# Mutations in a minibinder against a UspA family protein

The target was a nucleotide-binding universal stress UspA family protein from Streptomycetaceae.

Target sequence: MNGQGGPGPGRVVVGVSGSLGSLAALRAAAEEARRSGRRLVAVIAWEPPEGEYLYLRHPDPAWAAHWERDARQRLDEAFADAFGGLPTGVEVRKAAVRGRPGPALCTVAHRPDDLLVVGARTRAWRPRARRYVLRHAECPLLTVPAPRAPRGAVRELRRATAQDFALRV

Starting binder sequence: MEELEKKIDELIAQFKAAKKVVSKYGINKEFIEYIVAILENKEKEKESGELDEEQIERFEKYWKELIEILR

In silico complex, binder last:
Amino acid sequence: MNGQGGPGPGRVVVGVSGSLGSLAALRAAAEEARRSGRRLVAVIAWEPPEGEYLYLRHPDPAWAAHWERDARQRLDEAFADAFGGLPTGVEVRKAAVRGRPGPALCTVAHRPDDLLVVGARTRAWRPRARRYVLRHAECPLLTVPAPRAPRGAVRELRRATAQDFALRV
Amino acid sequence: MEELEKKIDELIAQFKAAKKVVSKYGINKEFIEYIVAILENKEKEKESGELDEEQIERFEKYWKELIEILR
């Protein structure tokens, strides 16, 4: 790959999809990057909404460019939602990569010293992308789990929420 | 808008309650605290007329996703 990472330690590469799970992964990746002195590279994978097959029947560069800008905007929104901007103490690079999530992530996270971070329950960790990453990853992988709640967690949350709406200050 | 004000208040209450619950199950409490801080700032932005309504819509989606995770 024609990466521009130059010499030095690997990077922390995180898949971002704009879901809550991907935001949790983004925050975990930033903390790991800070702790290990690595650069954070946040990747959003994108394709034209009709899919590449249909797009290629009637290619339109302006249409594709629009969706690349949309992806970059969603990546910026993820940083705004996760950090209020950029995380402190971490050098950040943002990348909008055209393609499916698995290939996009593996293309960026190609150094053995890299760490690839993905959130469970995200596009980047659906079965197809997961199989691709597990088959092709050239670096360690960290999944940020969506822990299973014990029975009753949702009921406890709903009860606490109702109490918060009741006569409060 | 009264409707939007209700949404913000509801999200704040929901994520505050979620902080208590998620800490019991090992989910990152600090992230939930940060979400609440963002939403409380949105109440200020609403009063100043500079409210980012798209961010509020995203946080409503995040709440639904959190419920899915906890289910």
């Amino acid at each position: 790959m024609n990466g521009q990472g130059g010499p030095g330690p690997g990077r922390v590469v995180v898949g971002v999809s704009g879901s809550l799970g991907s935001l949790a992964a983004l925050r975990a990746a930033a903390e790991e990057a800070r702790r290990s002195g690595r650069r954070l590279v946040a990747v959003i994978a994108w394709e034209p909404p009709e899919g590449e097959y249909l797009y290629l029947r009637h290619p339109d560069p302006a249409w594709a460019a629009h969706w690349e800008r949309d992806a970059r905007q969603r990546l910026d929104e993820a940083f705004a939602d996760a950090f209020g901007g950029l995380p402190t103490g971490v050098e950040v690079r943002k990348a909008a990569v055209r393609g499916r999530p698995g290939p996009a992530l593996c293309t960026v996270a190609h150094r053995p010293d890299d760490l690839l971070v993905v959130g469970a329950r995200t596009r980047a960790w659906r079965p197809r992308a997961r199989r691709y990453v597990l088959r092709h990853a050239e670096c360690p992988l960290l999944t940020v789990p969506a822990p299973r709640a014990p029975r009753g967690a949702v009921r406890e949350l709903r009860r606490a929420t109702a109490q918060d709406f009741a006569l409060r200050v | 808008m009264e409707e939007l004000e209700k949404k913000i208040d509801e999200l704040i209450a929901q994520f505050k309650a979620a902080k208590k619950v998620v800490s019991k199950y090992g989910i990152n409490k600090e992230f939930i605290e940060y979400i609440v801080a963002i939403l409380e700032n949105k109440e200020k932005e609403k009063e100043s007329g500079e409210l980012d309504e798209e961010q509020i819509e995203r946080f409503e989606k995040y709440w639904k996703e959190l419920i899915e995770i906890l289910r």

All structures and binding effects described here were predicted computationally, not measured in a laboratory.

## Lys64 to Pro

The first trial mutated Lys64, in the binder's third helix, to Pro. The lysine had no stable contact with the target. The variant's affinity was estimated to be lower than that of the starting design, which remained the current lead. No reliable binding mode emerged, probably because proline lacks a backbone amide hydrogen and disrupts helices.

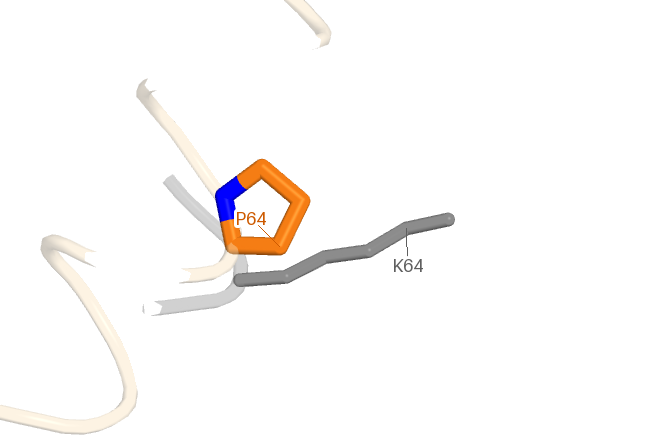
Lys64 to Pro on the starting pose, with the old side chain gray and the new one orange; target residues, otherwise blue, are too distant to appear. In every panel, a dashed line is a polar contact in that particular model; the text counts only contacts that most of the models share.

## Tyr62 to Ile

Binder Tyr62, in helix 3, lay against target Ser19, Leu20, Leu23 and Asp81 and hydrogen-bonded to that aspartate. Mutation to Ile was predicted to hinder binding, and the binder's placement became uncertain. Isoleucine presumably could replace neither the ring's broad surface nor its hydroxyl.

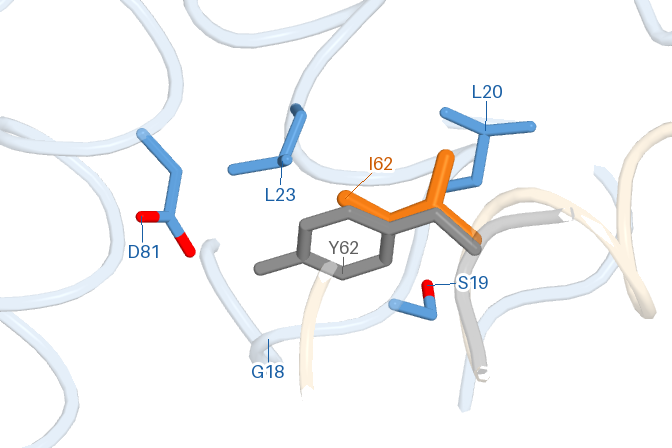
Tyr62 to Ile on the starting pose, with target Ser19, Leu20, Leu23 and Asp81.

## Glu65 to Gln

Binder Glu65, in helix 3, touched target Ser19 and Leu20 and hydrogen-bonded to the Leu20 backbone. In silico, the Gln variant's affinity declined relative to the current lead. Glutamine keeps the shape without the charge, but no dependable complex was available to establish the cause.

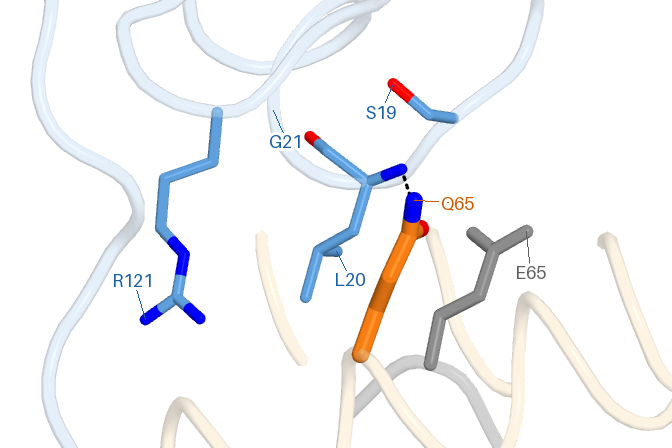
Glu65 to Gln, with target Ser19, Leu20, Gly21 and Arg121.

## Ala18 to Val

Ala18, in binder helix 1, only grazed target Leu157. With Val there, predicted binding was weaker than for the current lead, and the docking was unresolved. Valine's branched side chain may have crowded the site or suited the helix less well.

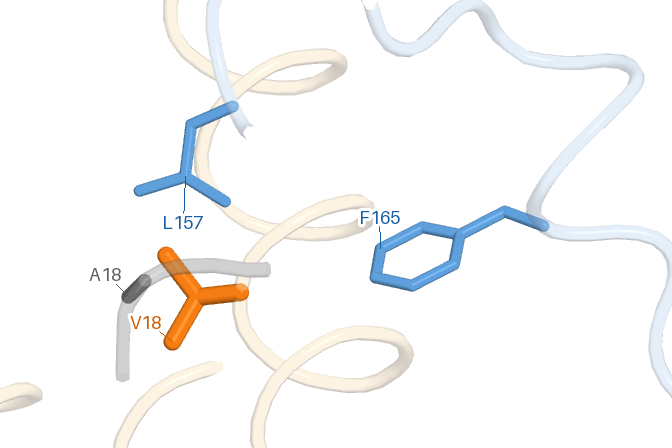
Ala18 to Val, with target Leu157 and Phe165.

## Glu65 to Trp

Binder Glu65, the hydrogen-bond partner of the target's Leu20 backbone, was next mutated to Trp. Predicted affinity was classed as compromised, with no clear bound arrangement. A bulky indole probably could not reproduce the polar contact.

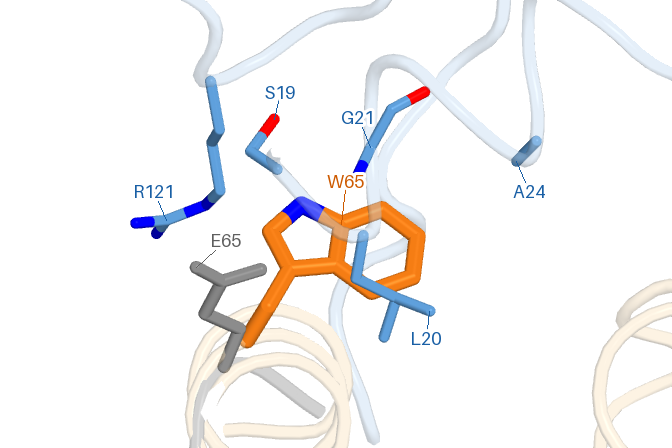
Glu65 to Trp on the starting pose, with target Ser19, Leu20, Gly21 and Arg121.

## Tyr25 to Trp, Phe59 to Arg, Ile69 to Asp

Before these mutations, binder Tyr25 in helix 1 met target Pro150 and Ala153, while binder Phe59 and Ile69 in helix 3 met target Asp81 and Ala146, respectively. Modelled engagement of the target waned, and new contacts could not be assigned. Placing charges at hydrophobic positions was a plausible cause, although no mutation was isolated.

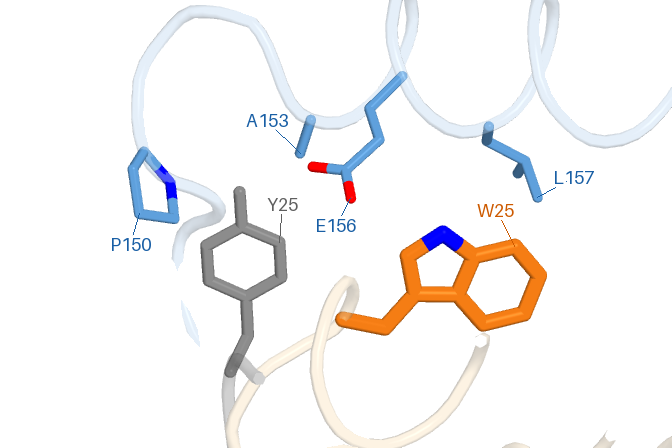
Tyr25 to Trp on the starting pose, with target Pro150, Ala153, Glu156 and Leu157.

## Val21 to Ile

Val21, in binder helix 1, rested against target Glu156 and Leu157. The Ile variant's affinity was estimated to be close to that of the current lead, and the mutation was not kept. Isoleucine retained those contacts and reached target Ala153, suggesting that the extra carbon fitted but added little.

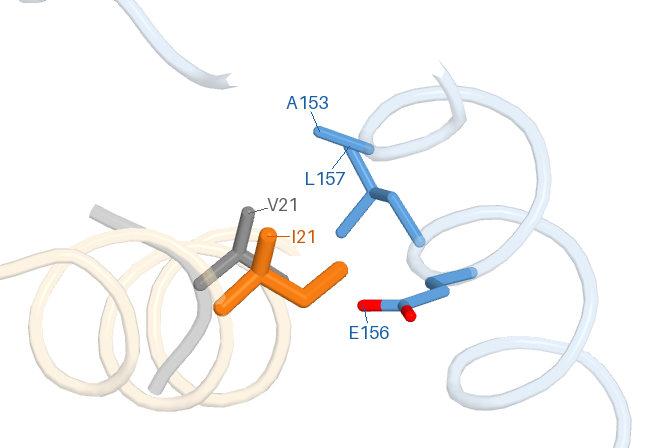
Val21 to Ile, with target Ala153, Glu156 and Leu157.

## Leu66 to Ala

Binder Leu66, in helix 3, made a hydrophobic contact with target Leu20. Shortening it to Ala hindered computed binding and left the complex poorly defined. Alanine favors helices, so lost packing was the likelier explanation.

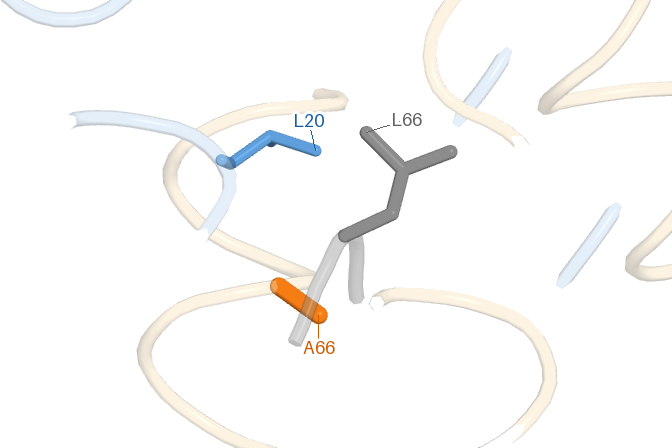
Leu66 to Ala, with target Leu20.

## Glu65 to Gly, Leu70 to Asn, Arg71 to Asn

These mutations lay toward the binder's C-terminus, where Glu65 contacted target Ser19 and Leu20, Leu70 met target Ala149, and Arg71 brushed target Val154. In silico, affinity fell below that of the current lead, without a trustworthy structure. Glycine may have loosened helix 3, and Asn70 may have given up nonpolar packing.

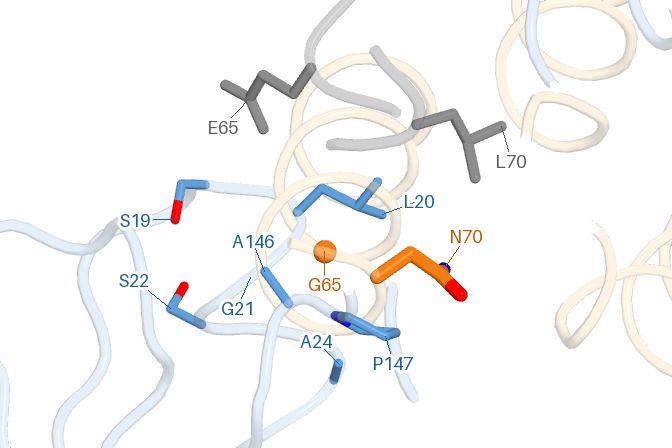
Glu65 to Gly and Leu70 to Asn on the starting pose, with target Ser19, Leu20, Ala146 and Pro147.

## Glu54 to Thr, Glu65 to Gln, Glu68 to His

In binder helix 3, Glu54 sat near the like-charged target Glu77, Glu65 bonded to the target's Leu20 backbone, and Glu68 skimmed target Arg121. Against the current lead, the triple mutant was predicted to bind more weakly, and its position was uncertain. Any relief of repulsion was apparently insufficient in a set that included Gln65, already unfavorable alone.

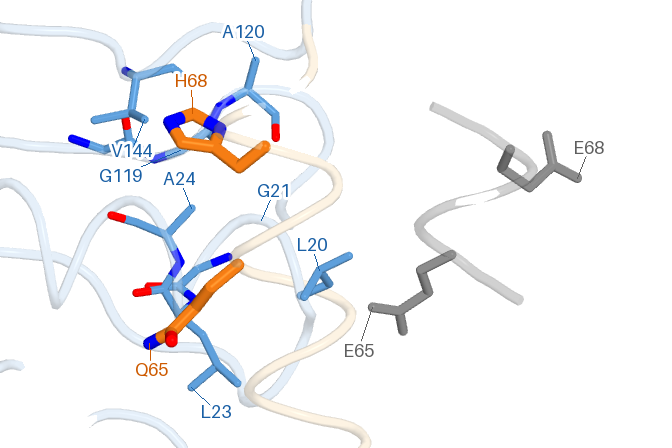
Glu65 to Gln and Glu68 to His on the starting pose, with target Leu20, Gly21, Ala24 and Ala120.

## Glu54 to Asp, Gln55 to Leu, Lys61 to Phe

Along the same binder helix, Glu54 neighbored target Glu77, Gln55 hydrogen-bonded to target Asp81, and Lys61 lightly touched target Gly18. The combination's computed affinity was compromised, and its interface could not be resolved. Asp kept the negative charge while Leu removed a hydrogen-bonding group, so the set may have lost a bond without easing repulsion.

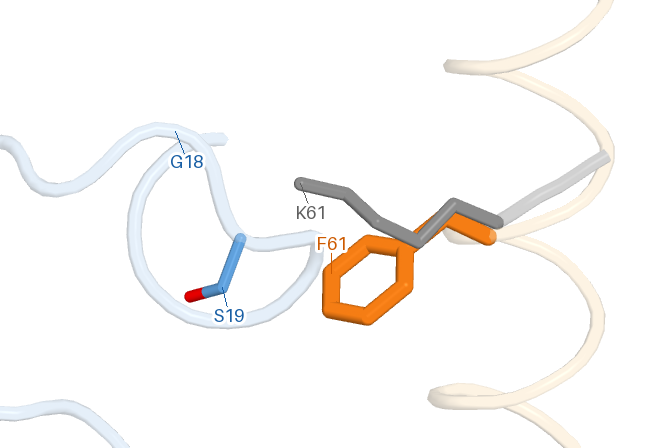
Lys61 to Phe on the starting pose, with target Gly18 and Ser19.

## Glu54 to Asp, Glu65 to Ser, Leu70 to His

This trial altered binder Glu54 near target Glu77, binder Glu65 at target Ser19 and Leu20, and binder Leu70 against target Ala149. Predicted engagement diminished, with no settled binding mode. Serine may have been too short for the backbone bond, or histidine too polar for the alanine contact.

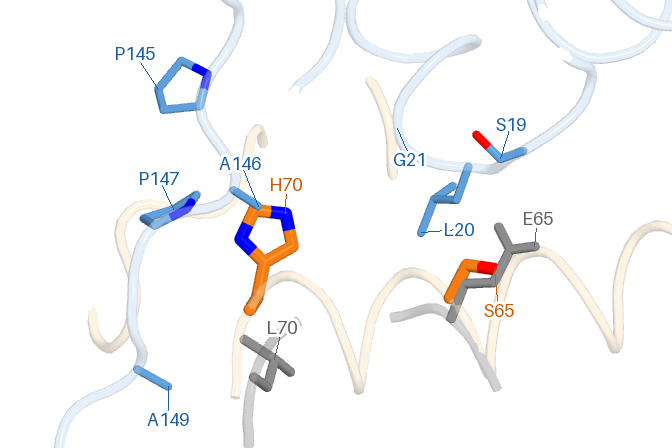
Glu65 to Ser and Leu70 to His on the starting pose, with target Ser19, Leu20, Pro147 and Ala149.

## Ala18 to Met, Tyr25 to Val, Lys61 to Gln

Binder Tyr25 covered target Pro150 and Ala153, whereas binder Ala18 and Lys61 made only marginal contact with target Leu157 and Gly18, respectively. The variant's estimated affinity was lower than the current lead's, and it could not be placed reliably. Aromatic rings pack well against proline, so losing the tyrosine may have contributed.

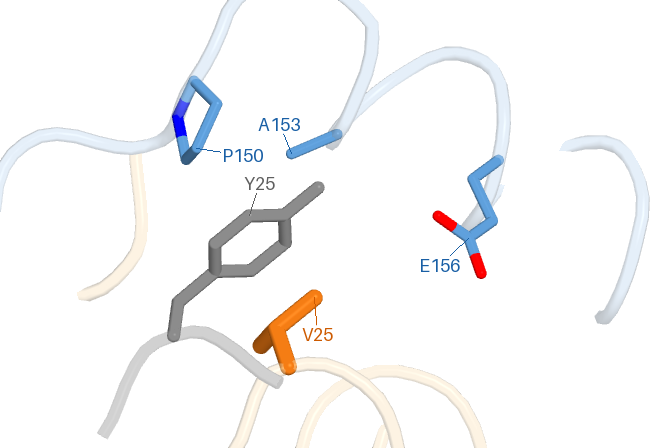
Tyr25 to Val on the starting pose, with target Pro150, Ala153 and Glu156.

## Tyr34 to Leu

Tyr34, in binder helix 2, contacted target Arg27, Ala82 and Phe83 and hydrogen-bonded to the backbone of target Phe83 and Gly84. Mutation to Leu was predicted to help binding greatly, and this variant became the current lead.

Leu34 nestled among target Leu20, Leu23, Ala24, Arg27 and Ala82. Binder Phe31 exchanged target Leu23 and Arg27 for Pro147, and binder Gln14 reached target Thr161. Binder Asn41 gained a hydrogen bond to the backbone of target Asp81, while binder Gln55 lost its bond to that residue. The smaller aliphatic side chain probably fitted the hydrophobic patch better and let the interface resettle, outweighing the lost bonds.

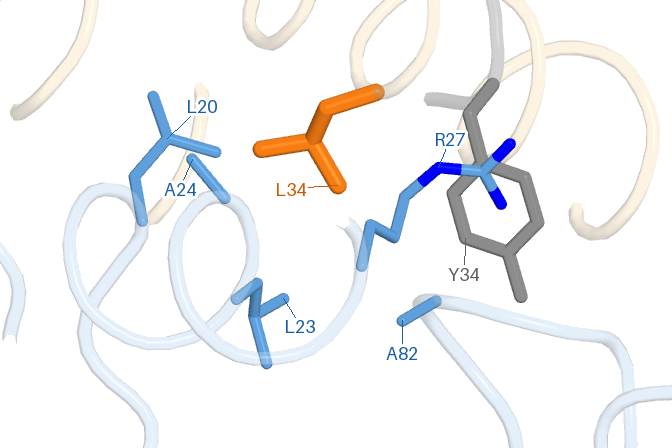
Tyr34 to Leu, with the old binder laid onto the new pose beside target Leu20, Leu23, Ala24, Arg27 and Ala82.

## Glu30 to Gln, Lys61 to Gly, Glu65 to Leu

In the current lead, Glu30 of helix 2 grazed target Ala28, and binder Lys61 and Glu65 hydrogen-bonded to the target backbone at Gly18 and Leu20, respectively. In silico, the triple mutant's affinity declined sharply, and no credible complex emerged. Neither Gly nor Leu offers a side-chain hydrogen bond, which may have released helix 3 from this stretch.

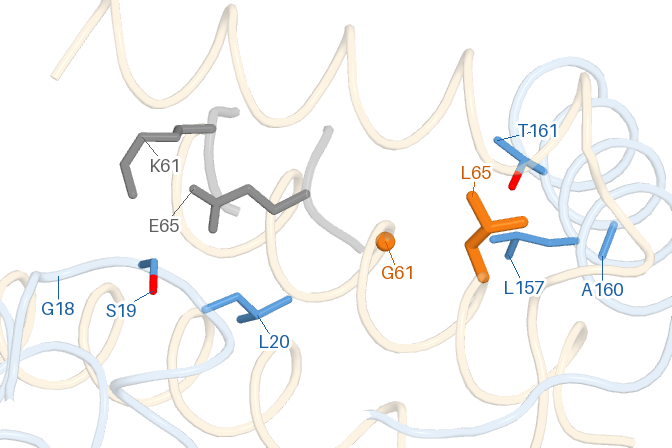
Glu65 to Leu and Lys61 to Gly on the lead's pose, with target Gly18, Ser19 and Leu20.

## Asn41 to Met

Binder Asn41, in helix 2, hydrogen-bonded to the backbone of target Asp81. Compared with the current lead, the Met variant was predicted to bind far more weakly. Its geometry was uncertain, but this single mutation suggested that the site needed a polar partner.

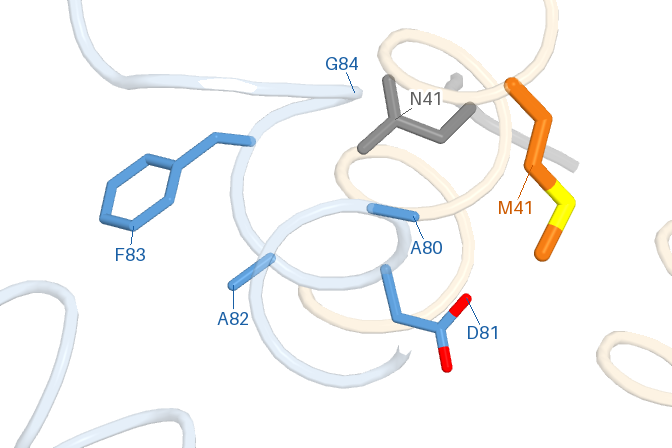
Asn41 to Met on the lead's pose, with target Ala80, Asp81 and Ala82.

## Asn28 to Asp, Ala37 to Ser, Glu65 to Gln

Asn28, in a binder loop, brushed target Pro145 and Pro147, and Ala37, in binder helix 2, just reached target Arg27, Asp81 and Ala82. Binder Glu65 still contacted target Ser19 and Leu20. Predicted affinity was classed as improved, and all three mutations joined Leu34 in the current lead.

Ser37 hydrogen-bonded to the backbone of target Asp81, Ala82 and Phe83. Gln65 preserved the glutamate's contacts, and Asp28 stayed peripheral. Binder Ile38 gained packing and a backbone-to-backbone hydrogen bond with target Asp81, while binder Asn41 traded its backbone bond for contact with target Ala80. Binder Arg58 lost its packing against target Glu77 and its salt bridge to target Asp81. The small serine hydroxyl plausibly fastened helix 2 to the target backbone, although it was never tested alone.

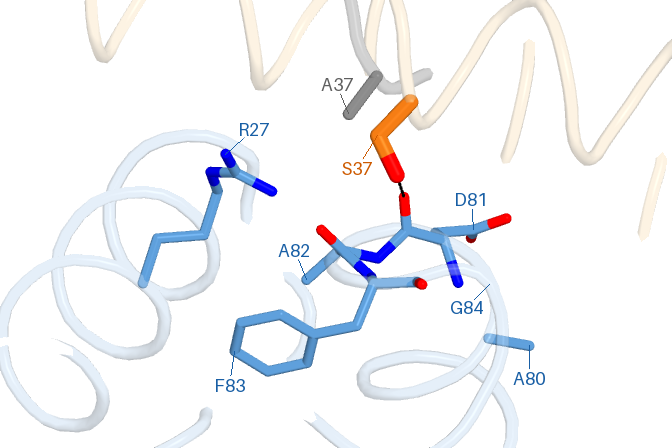
Ala37 to Ser, with target Arg27, Asp81, Ala82 and Phe83.

## Val21 to Ile, Gln55 to Ile, Lys64 to Pro

Binder Val21 now touched target Ala153, Glu156 and Leu157, while binder Gln55 and Lys64 had no persistent target contacts. Modelled engagement by the triple mutant waned markedly, leaving no well-defined complex. Helix disruption was the likeliest cause, since Pro64 alone had been unfavorable in the starting design and Ile21 about neutral.

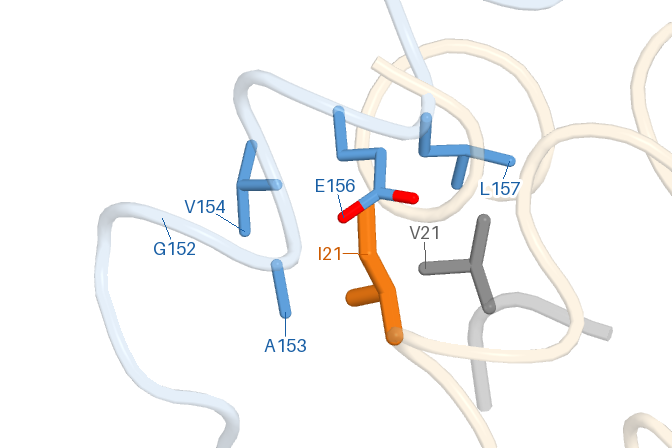
Val21 to Ile on the lead's pose, with target Ala153, Glu156 and Leu157.

## Gln14 to Met, Val21 to Ile, Glu33 to Asp

In binder helix 1, Gln14 skimmed target Thr161 and Val21 met target Ala153, Glu156 and Leu157. Binder Glu33, in helix 2, formed a salt bridge with target Arg27. The variant's affinity was estimated to be lower than that of the current lead, which was retained.

Ile21 kept the same partners, but Met14 made no lasting contact, Asp33 scarcely reached the arginine, and binder Trp63 lost target Leu157. Aspartate was probably too short for the salt bridge, though its share of the decline was not isolated.

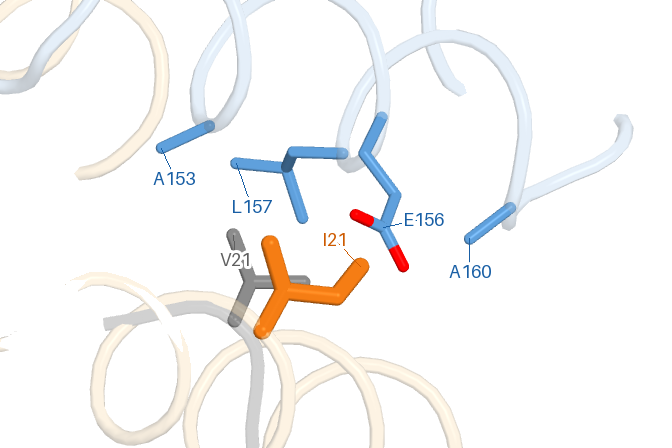
Val21 to Ile, with target Ala153, Glu156, Leu157 and Ala160.

## Final design and target preferences

The best design carried Asn28 to Asp, Tyr34 to Leu, Ala37 to Ser and Glu65 to Gln. It was predicted to bind far better than the starting design, with a confidently modelled interface.

Final binder sequence: MEELEKKIDELIAQFKAAKKVVSKYGIDKEFIELIVSILENKEKEKESGELDEEQIERFEKYWKQLIEILR

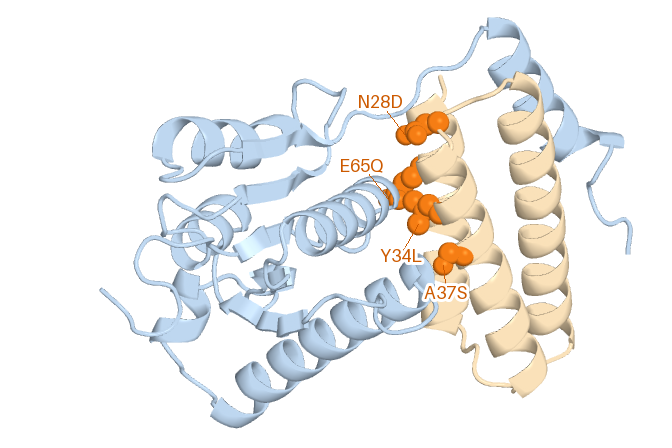
The final complex, with the target pale blue, the binder pale orange and the mutated side chains as orange spheres.

The predictions favored hydrophobic coverage of the target's Leu20, Leu23 and Ala24 patch, using leucine at binder positions 34 and 66 and tyrosine at 62. Nonpolar or aromatic side chains at binder positions 21, 25, 27, 31, 63 and 69 extended the packing along the target from Ala146 to Thr161.

They also favored polar partners around this core: binder Ser37 and Asn41 at the target's Asp81 region, and binder position 65 at the target's Leu20 backbone. Glutamine served at 65 in the final background but was unfavorable in the starting one. In the final model, binder Glu30 and Glu33 paired with target Arg27, and binder Glu68 with target Arg123. Binder Lys24, Lys42 and Arg58 paired with target Glu156, Asp81 and Glu77, respectively.

The predictions argued against proline within binder helix 3, tyrosine at 34, valine at 18, smaller side chains at 62 or 66, and hydrophobic replacements at 41 or 65. Less certainly, because other mutations accompanied them, they also disfavored replacing binder Tyr25, shortening Glu33, and putting charges at packing positions.